The target is a winged helix-turn-helix domain-containing protein from Bacteroidales.

Target sequence: MTDNAIGANAGNIWRLLCTKGSLSVRQIGDYTHYKDSLILLAIGWLSRENKVHISDRNGSIYIELSAVYPENYY

Starting minibinder sequence: SISAKEAEKRLTAVLNNPNASDEEIIEALSQLIRALHAADEQGIELSDREFLKAIQALARGFDMYGRIMARRARASN

A model of the two together, with the target as the first chain:
């Protein structure tokens, strides 16, 4: 398990969400070309840090930045 | 190797067990990560519910892993 690889991929996804706002998991895959496992690991990492909020919209998972503590990521 | 769904269940169970050792937590987390990579390699797609459960388990697992590593770093002083 490589913390650095997960953290780097999480940072890329976080910056994408900063730019695009709320995105589905499919949309994140379309922008990053990351495989599902990388997206899952990255979102788990961001969620652990309270940097993202995950919602279910009609059976689809959407990811958006948490407004509560945005300054703590990097 | 076990499925991502089963690995998620095992990690959640370990995280809910107050008597779980650090090693049990680290192994269950590693097992889920390996199962997720294996699912990608095999072209197995997780349902949206499996995605959400895996993300939730990963978030808890990474938090506990970080706490374990921080505790060990302090002890090395």
């Amino acid at each position: 398990m490589t913390d650095n690889a997960i953290g780097a991929n999480a940072g890329n996804i976080w910056r994408l969400l900063c730019t695009k706002g709320s995105l589905s998991v499919r949309q994140i895959g379309d922008y990053t070309h990351y495989k599902d496992s990388l997206i899952l690991l990255a979102i788990g990492w961001l969620s652990r840090e309270n940097k993202v909020h995950i919602s279910d919209r009609n059976g689809s998972i959407y990811i958006e930045l948490s407004a509560v503590y945005p300054e703590n990521y990097y | 190797s076990i499925s991502a769904k089963e690995a998620e269940k095992r990690l959640t169970a370990v995280l809910n067990n107050p008597n779980a050792s650090d090693e049990e937590i680290i192994e269950a987390l590693s097992q889920l990560i390996r199962a997720l990579h294996a699912a990608d390699e095999q072209g197995i797609e997780l349902s949206d519910r499996e995605f959400l459960k895996a993300i939730q388990a990963l978030a808890r697992g990474f938090d506990m892993y970080g706490r374990i590593m921080a505790r060990r770093a302090r002890a090395s002083n």

All structures and outcomes here were computed, and none was measured experimentally.

## Mutant 1

The L36→D + L46→F mutant was predicted to bind the target worse than the starting design. Binder L36, in helix 2, had rested against target L40. The aspartate kept that contact and reached target S37, but a carboxylate is probably a poor neighbour for leucine. In the binder's loop, F46 lost the original's faint touch on target L40.

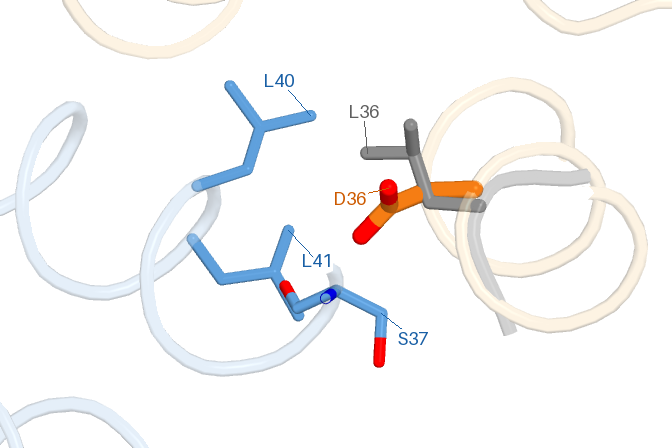
L36→D beside target S37, L40 and L41, with the old side chain gray, the new one orange and target residues blue. Each close-up shows one of several predicted models, with close polar atoms joined by dashes; a bond that most other predictions lack is treated as absent in the text.

## Mutant 2

With D48→Y + I55→H, the modelled grip was far looser. Both positions lie in binder helix 3. Y48 kept the contact with target I61, reached G59 and hydrogen-bonded to D56. H55 bonded to target S47 but gave up L40, which the isoleucine had covered along with I43 and I54. The new bonds perhaps could not repay disturbing that hydrophobic patch.

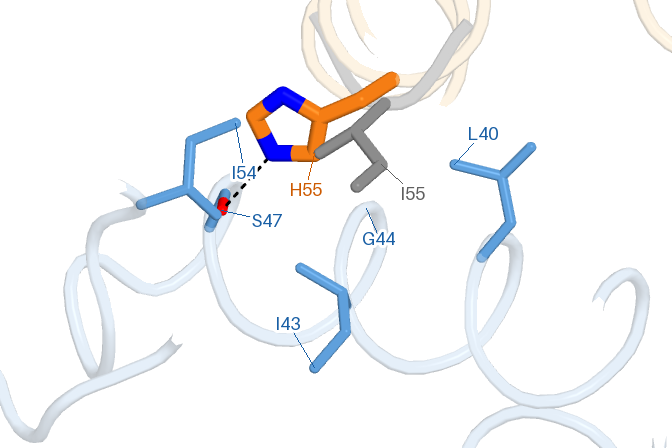
I55→H with target L40, I43, S47 and I54.

## Mutant 3

D40→E + F62→W made the binder far worse in the prediction, with no reliable docking. Binder D40 had hydrogen-bonded to the side chain and backbone of target S37, while F62 had nestled among target I6, L41, G44, W45 and R48. Either close fit might have been spoiled by a larger residue.

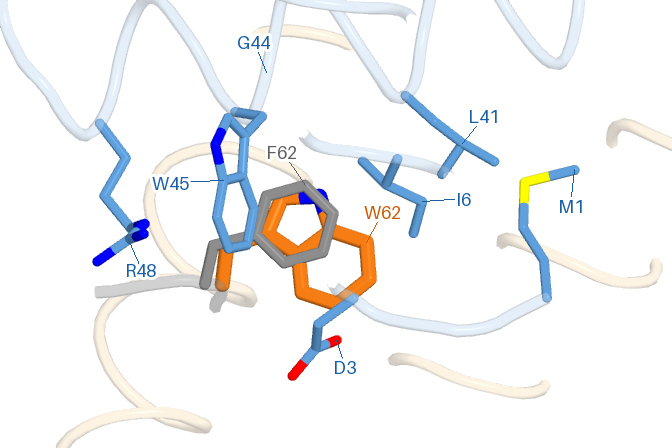
F62→W among target I6, L41, G44, W45 and R48.

## Mutant 4

A59→W + Y65→I was predicted to be severely detrimental, leaving the binder's placement uncertain. Binder Y65 had only grazed target D3, whereas A59 lay against the target helix at S47 and R48, where an indole probably lacked room.

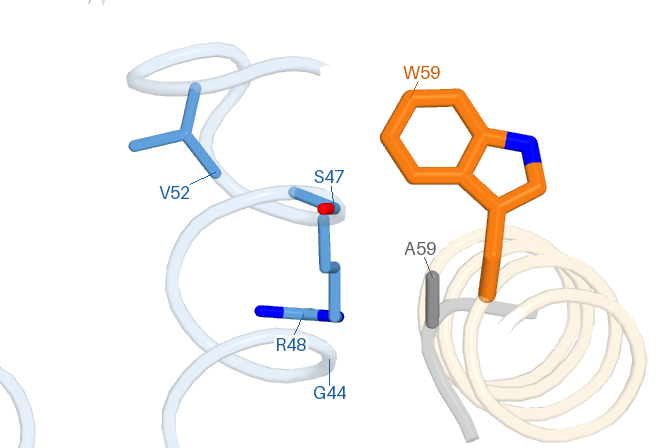
A59→W near target G44, S47 and R48.

## Mutant 5

The L29→Y + F62→Y mutant was expected to bind worse. Binder position 29 made no lasting target contact with either residue. Y62 kept target W45 and R48 but lost I6, L41 and G44, and binder H37 lost its hydrogen bond to target S37. Either change could have been responsible.

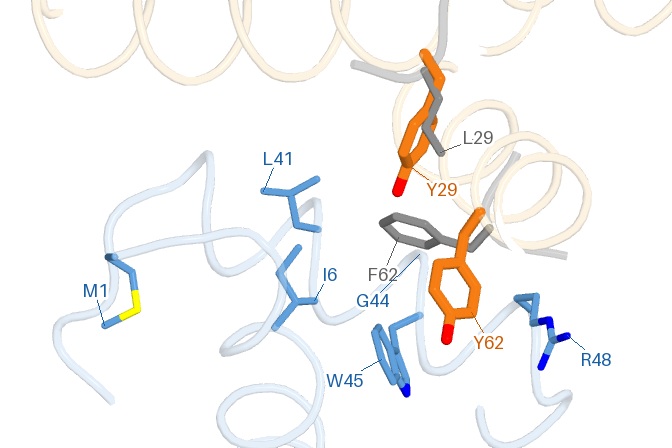
F62→Y and L29→Y, with target I6, L41, G44, W45 and R48.

## Mutant 6

After I33→W + D48→S, the computed grip was about as tight as before. In binder helix 2, W33 extended the isoleucine's contact with target L41 to M1 and I6. S48 stayed against target I61 and hydrogen-bonded to the G59 backbone. The added contacts brought no net gain, and the starting sequence remained the working design.

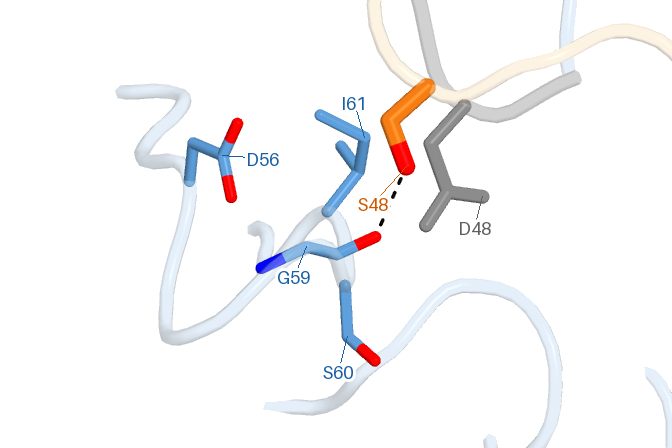
D48→S near target G59, S60 and I61.

## Mutant 7

E8→L + L32→F improved predicted binding, and this became the working design. Neither position, in binder helices 1 and 2 respectively, consistently touched the target before or after. Binder A54 gained contact with target L40. The larger hydrophobic surface may have adjusted the binder's own packing, but the contacts do not really explain the gain.

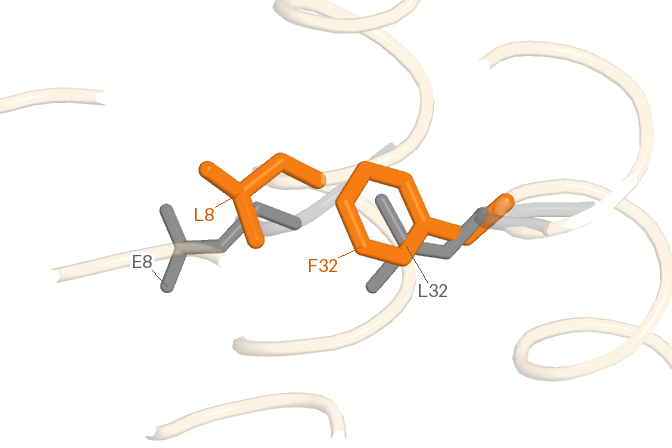
E8→L and L32→F, with no target residue close enough to draw.

## Mutant 8

D48→M + G66→L was predicted to be beneficial, and both changes were carried forward. In the working design, binder D48 had only brushed target G59, S60 and I61; methionine settled against them. L66 reached target W45 and R48, where glycine had offered almost nothing. Binder D63 also met target R48, though F62 let go of it. Added nonpolar contact at both ends of helix 3 plausibly helped, as might leucine's greater helix propensity.

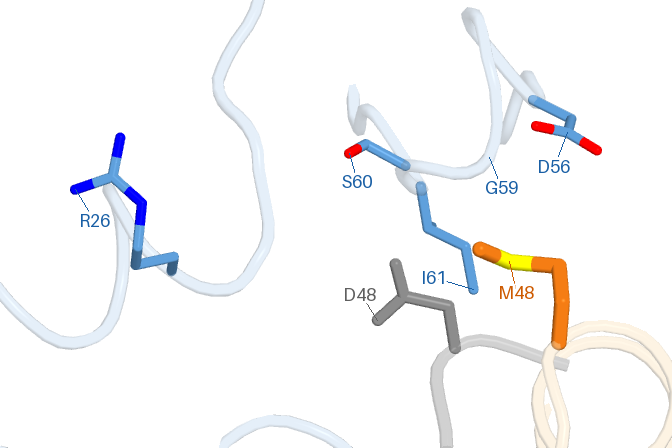
D48→M near target G59, S60 and I61.

## Mutant 9

The I55→S + Y65→Q mutant bound worse than the working design in the model. Binder Q65 touched target M1, as the tyrosine now did. S55, however, only skimmed the L40, I43 and I54 patch on the target, suggesting that serine was too small and polar for it. Binder M48 also slipped off target G59 and S60.

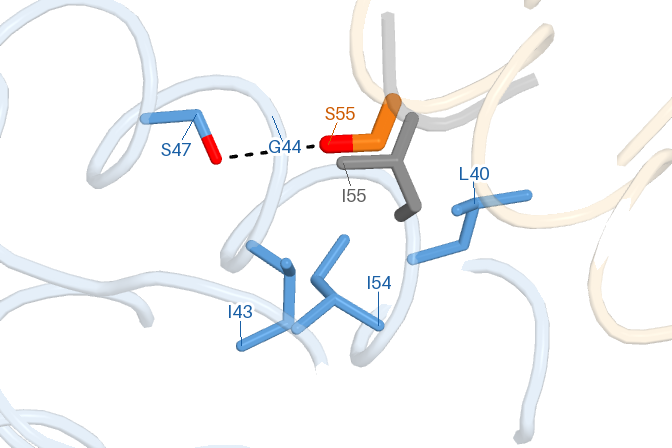
I55→S facing target L40, I43 and I54.

## Mutant 10

With S30→M + I55→Q, the binder was expected to hold more loosely. Binder M30 firmed up a marginal contact with target M1. Q55 kept target I43 and I54 but traded packing against L40 for hydrogen bonds to the L40 and G44 backbone. As with histidine, polar bonding seemed a poor substitute for isoleucine's hydrophobic fit.

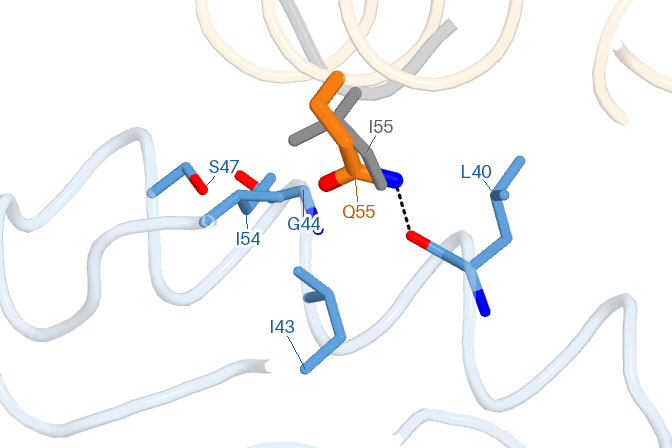
I55→Q with target L40, I43, G44 and I54.

## Mutant 11

F51→K + F62→Y left predicted binding about the same, and neither was kept. Binder F51 had lain against target V25, L40 and I61; lysine lost V25 but formed a salt bridge with target D36. Y62 retained the phenylalanine's contacts with target I6, G44 and W45 and hydrogen-bonded to the L41 backbone. Tyrosine could therefore fit here, although the two changes may have offset each other.

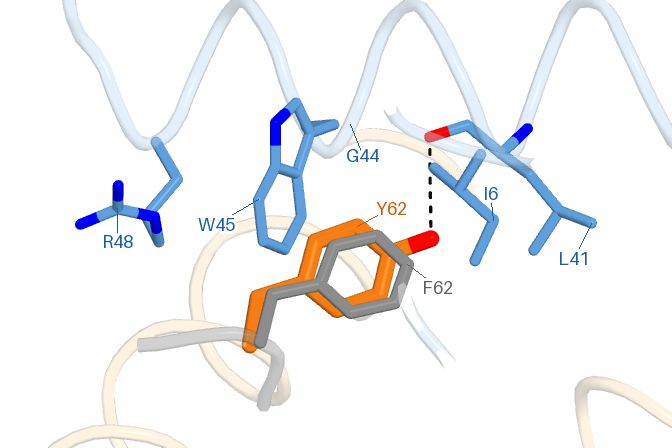
F62→Y among target I6, L41, G44 and W45.

## Mutant 12

I44→L + F62→N was predicted to be strongly detrimental. In the binder's loop, L44 stayed beside target D36 and exchanged S37 for L40. N62 merely grazed target W45 and R48, abandoning I6, L41 and G44. Losing the ring was the likelier cause, and a new salt bridge from binder D63 to target R48 did not compensate.

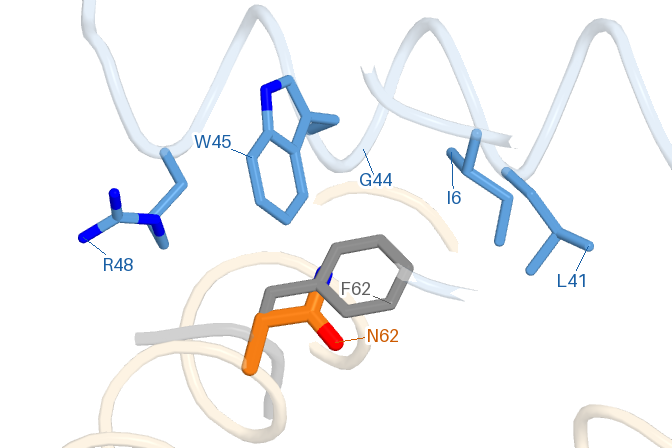
F62→N near target I6, L41, G44, W45 and R48.

## Mutant 13

The I33→Y + A59→L mutant was computed to bind far worse. Binder Y33 kept target L41 but lost M1, which the isoleucine reached in the working design. L59 touched target S47 and R48, just as alanine had. Crowding at 59 was conceivable, but these contacts hardly account for so large a drop.

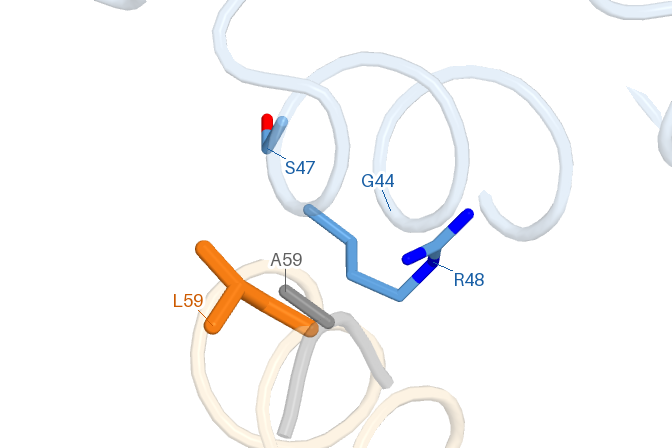
A59→L beside target G44, S47 and R48.

## Mutant 14

Once I55→L + L58→R was introduced, the predicted hold was far weaker, and no dependable complex emerged. Binder L58 had covered target L40 and L41, so arginine would bring a charge onto a greasy surface. The conservative change at 55 could not be judged separately.

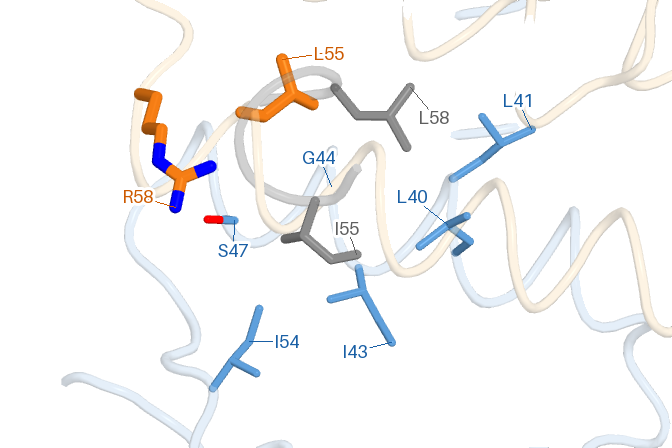
I55→L and L58→R laid onto the earlier design's pose, near target L40, L41, I43 and I54.

## Mutant 15

L58→R + Y65→E made the modelled binding far worse, again without a credible placement. Glutamate replaced the binder ring that had touched target M1, but suspicion fell more on the recurring arginine facing target L40 and L41.

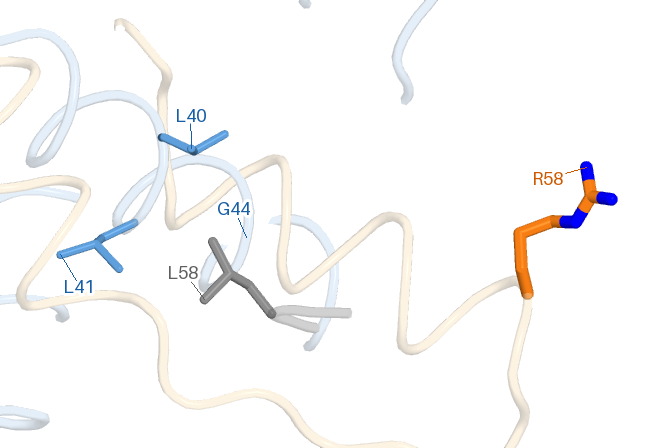
L58→R laid onto the earlier design's pose, beside target L40, L41 and G44.

## Mutant 16

F62→N + Y65→E was predicted to be very damaging, and the docking was unresolved. The binder lost the aromatics that had met target I6, L41, G44 and W45 at position 62 and target M1 at 65. Small or charged replacements probably left that largely nonpolar surface poorly covered.

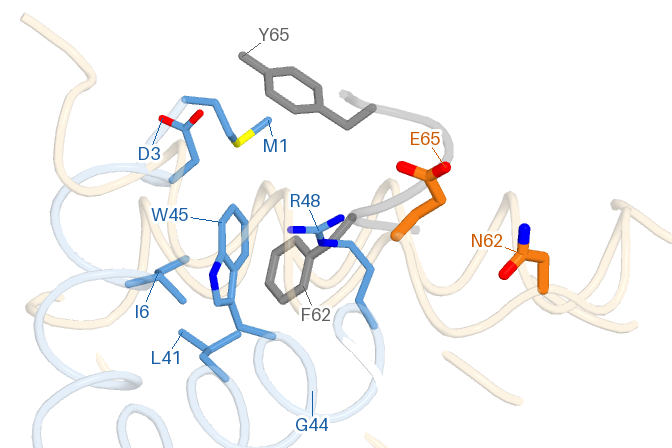
F62→N and Y65→E laid onto the earlier design's pose, near target M1, D3, I6, L41 and W45.

## Mutant 17

The L52→A + L58→R mutant was expected to bind far worse and could not be placed reliably. Shortening binder L52 presumably weakened its contact with target I54. Still, R58 had now fared badly with three different partners, which implicated the arginine without isolating it.

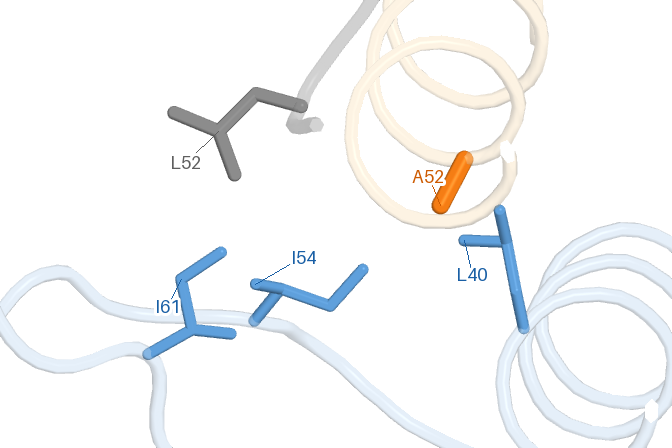
L52→A laid onto the earlier design's pose, near target L40, I54 and I61.

## Mutant 18

With D40→N + A59→Q, the computed grip was far looser and the binding mode uncertain. Asparagine removed the charge from binder D40, which had sat against target K35 and bonded to S37. Glutamine added bulk opposite target S47 and R48. Either could have done the damage.

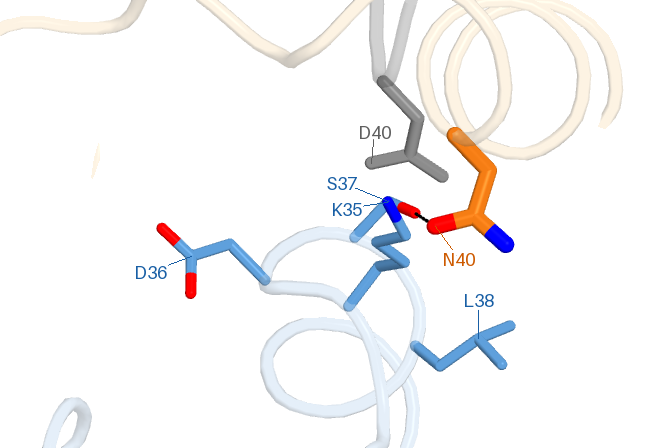
D40→N near target K35, D36 and S37.

## Mutant 19

M48→E + F51→K made the binder better in the prediction, and both changes were kept. Binder E48 stayed against target G59 and S60, replacing methionine's packing against I61 with a hydrogen bond to its backbone. K51 lost target I61 but kept V25 and L40, presumably through its aliphatic stem, and formed a salt bridge with target D36. These polar interactions may have outweighed binder E45 approaching the same acid and binder L36 leaving target L40 and L41. Lysine had given no net gain alongside Y62, so the credit belonged to the pair.

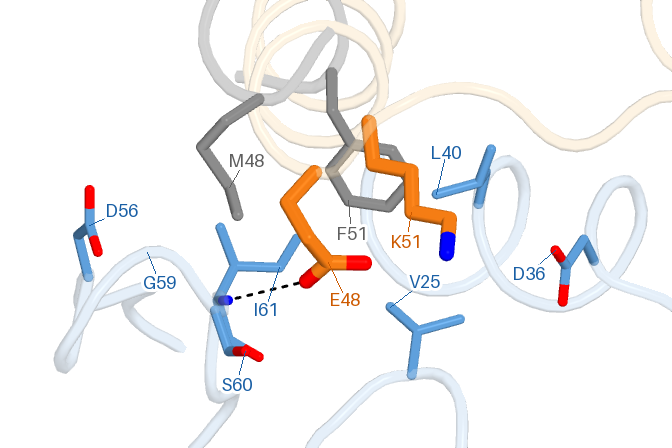
M48→E and F51→K with target V25, D36, L40, G59, S60 and I61.

## What the target wants

Mutant 19 was the best design overall, with a confidently modelled interface and far better predicted binding than the start. It carried E8→L + L32→F + D48→E + F51→K + G66→L.

Final sequence: SISAKEALKRLTAVLNNPNASDEEIIEALSQFIRALHAADEQGIELSEREKLKAIQALARGFDMYLRIMARRARASN

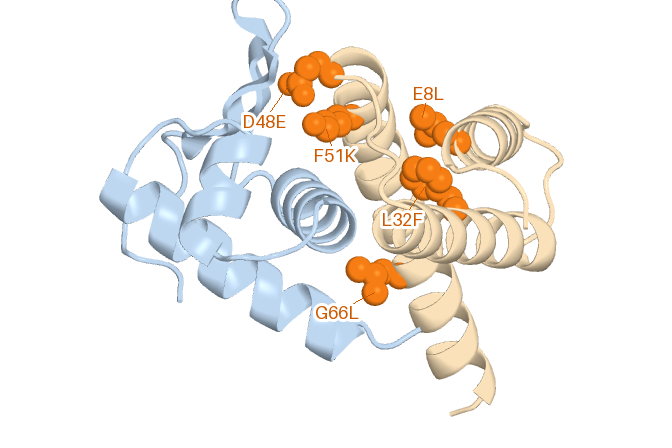
The final complex, with the target pale blue, the binder pale orange and side chains that differ from the start as orange spheres.

Because changes always came in pairs, preferences at single positions remain inferences. The predictions favored a hydrophobic face on binder helix 3: I55 against target L40, I43 and I54, L58 over target L40 and L41, and an aromatic at 62 beside target I6, G44 and W45. Binder A59 stayed small against the target helix, while L66 extended the interface along target W45 and R48.

At the edges, they favored binder K51 opposite target D36, together with E48 bonding to the target I61 backbone. In helix 2, binder D40 and H37 held target S37 and I33 covered target L41, with L8 and F32 perhaps helping indirectly.

The predictions argued against polar residues at binder position 55, arginine at 58, asparagine at 62, anything bulkier than alanine at 59 and, less clearly, replacing D40.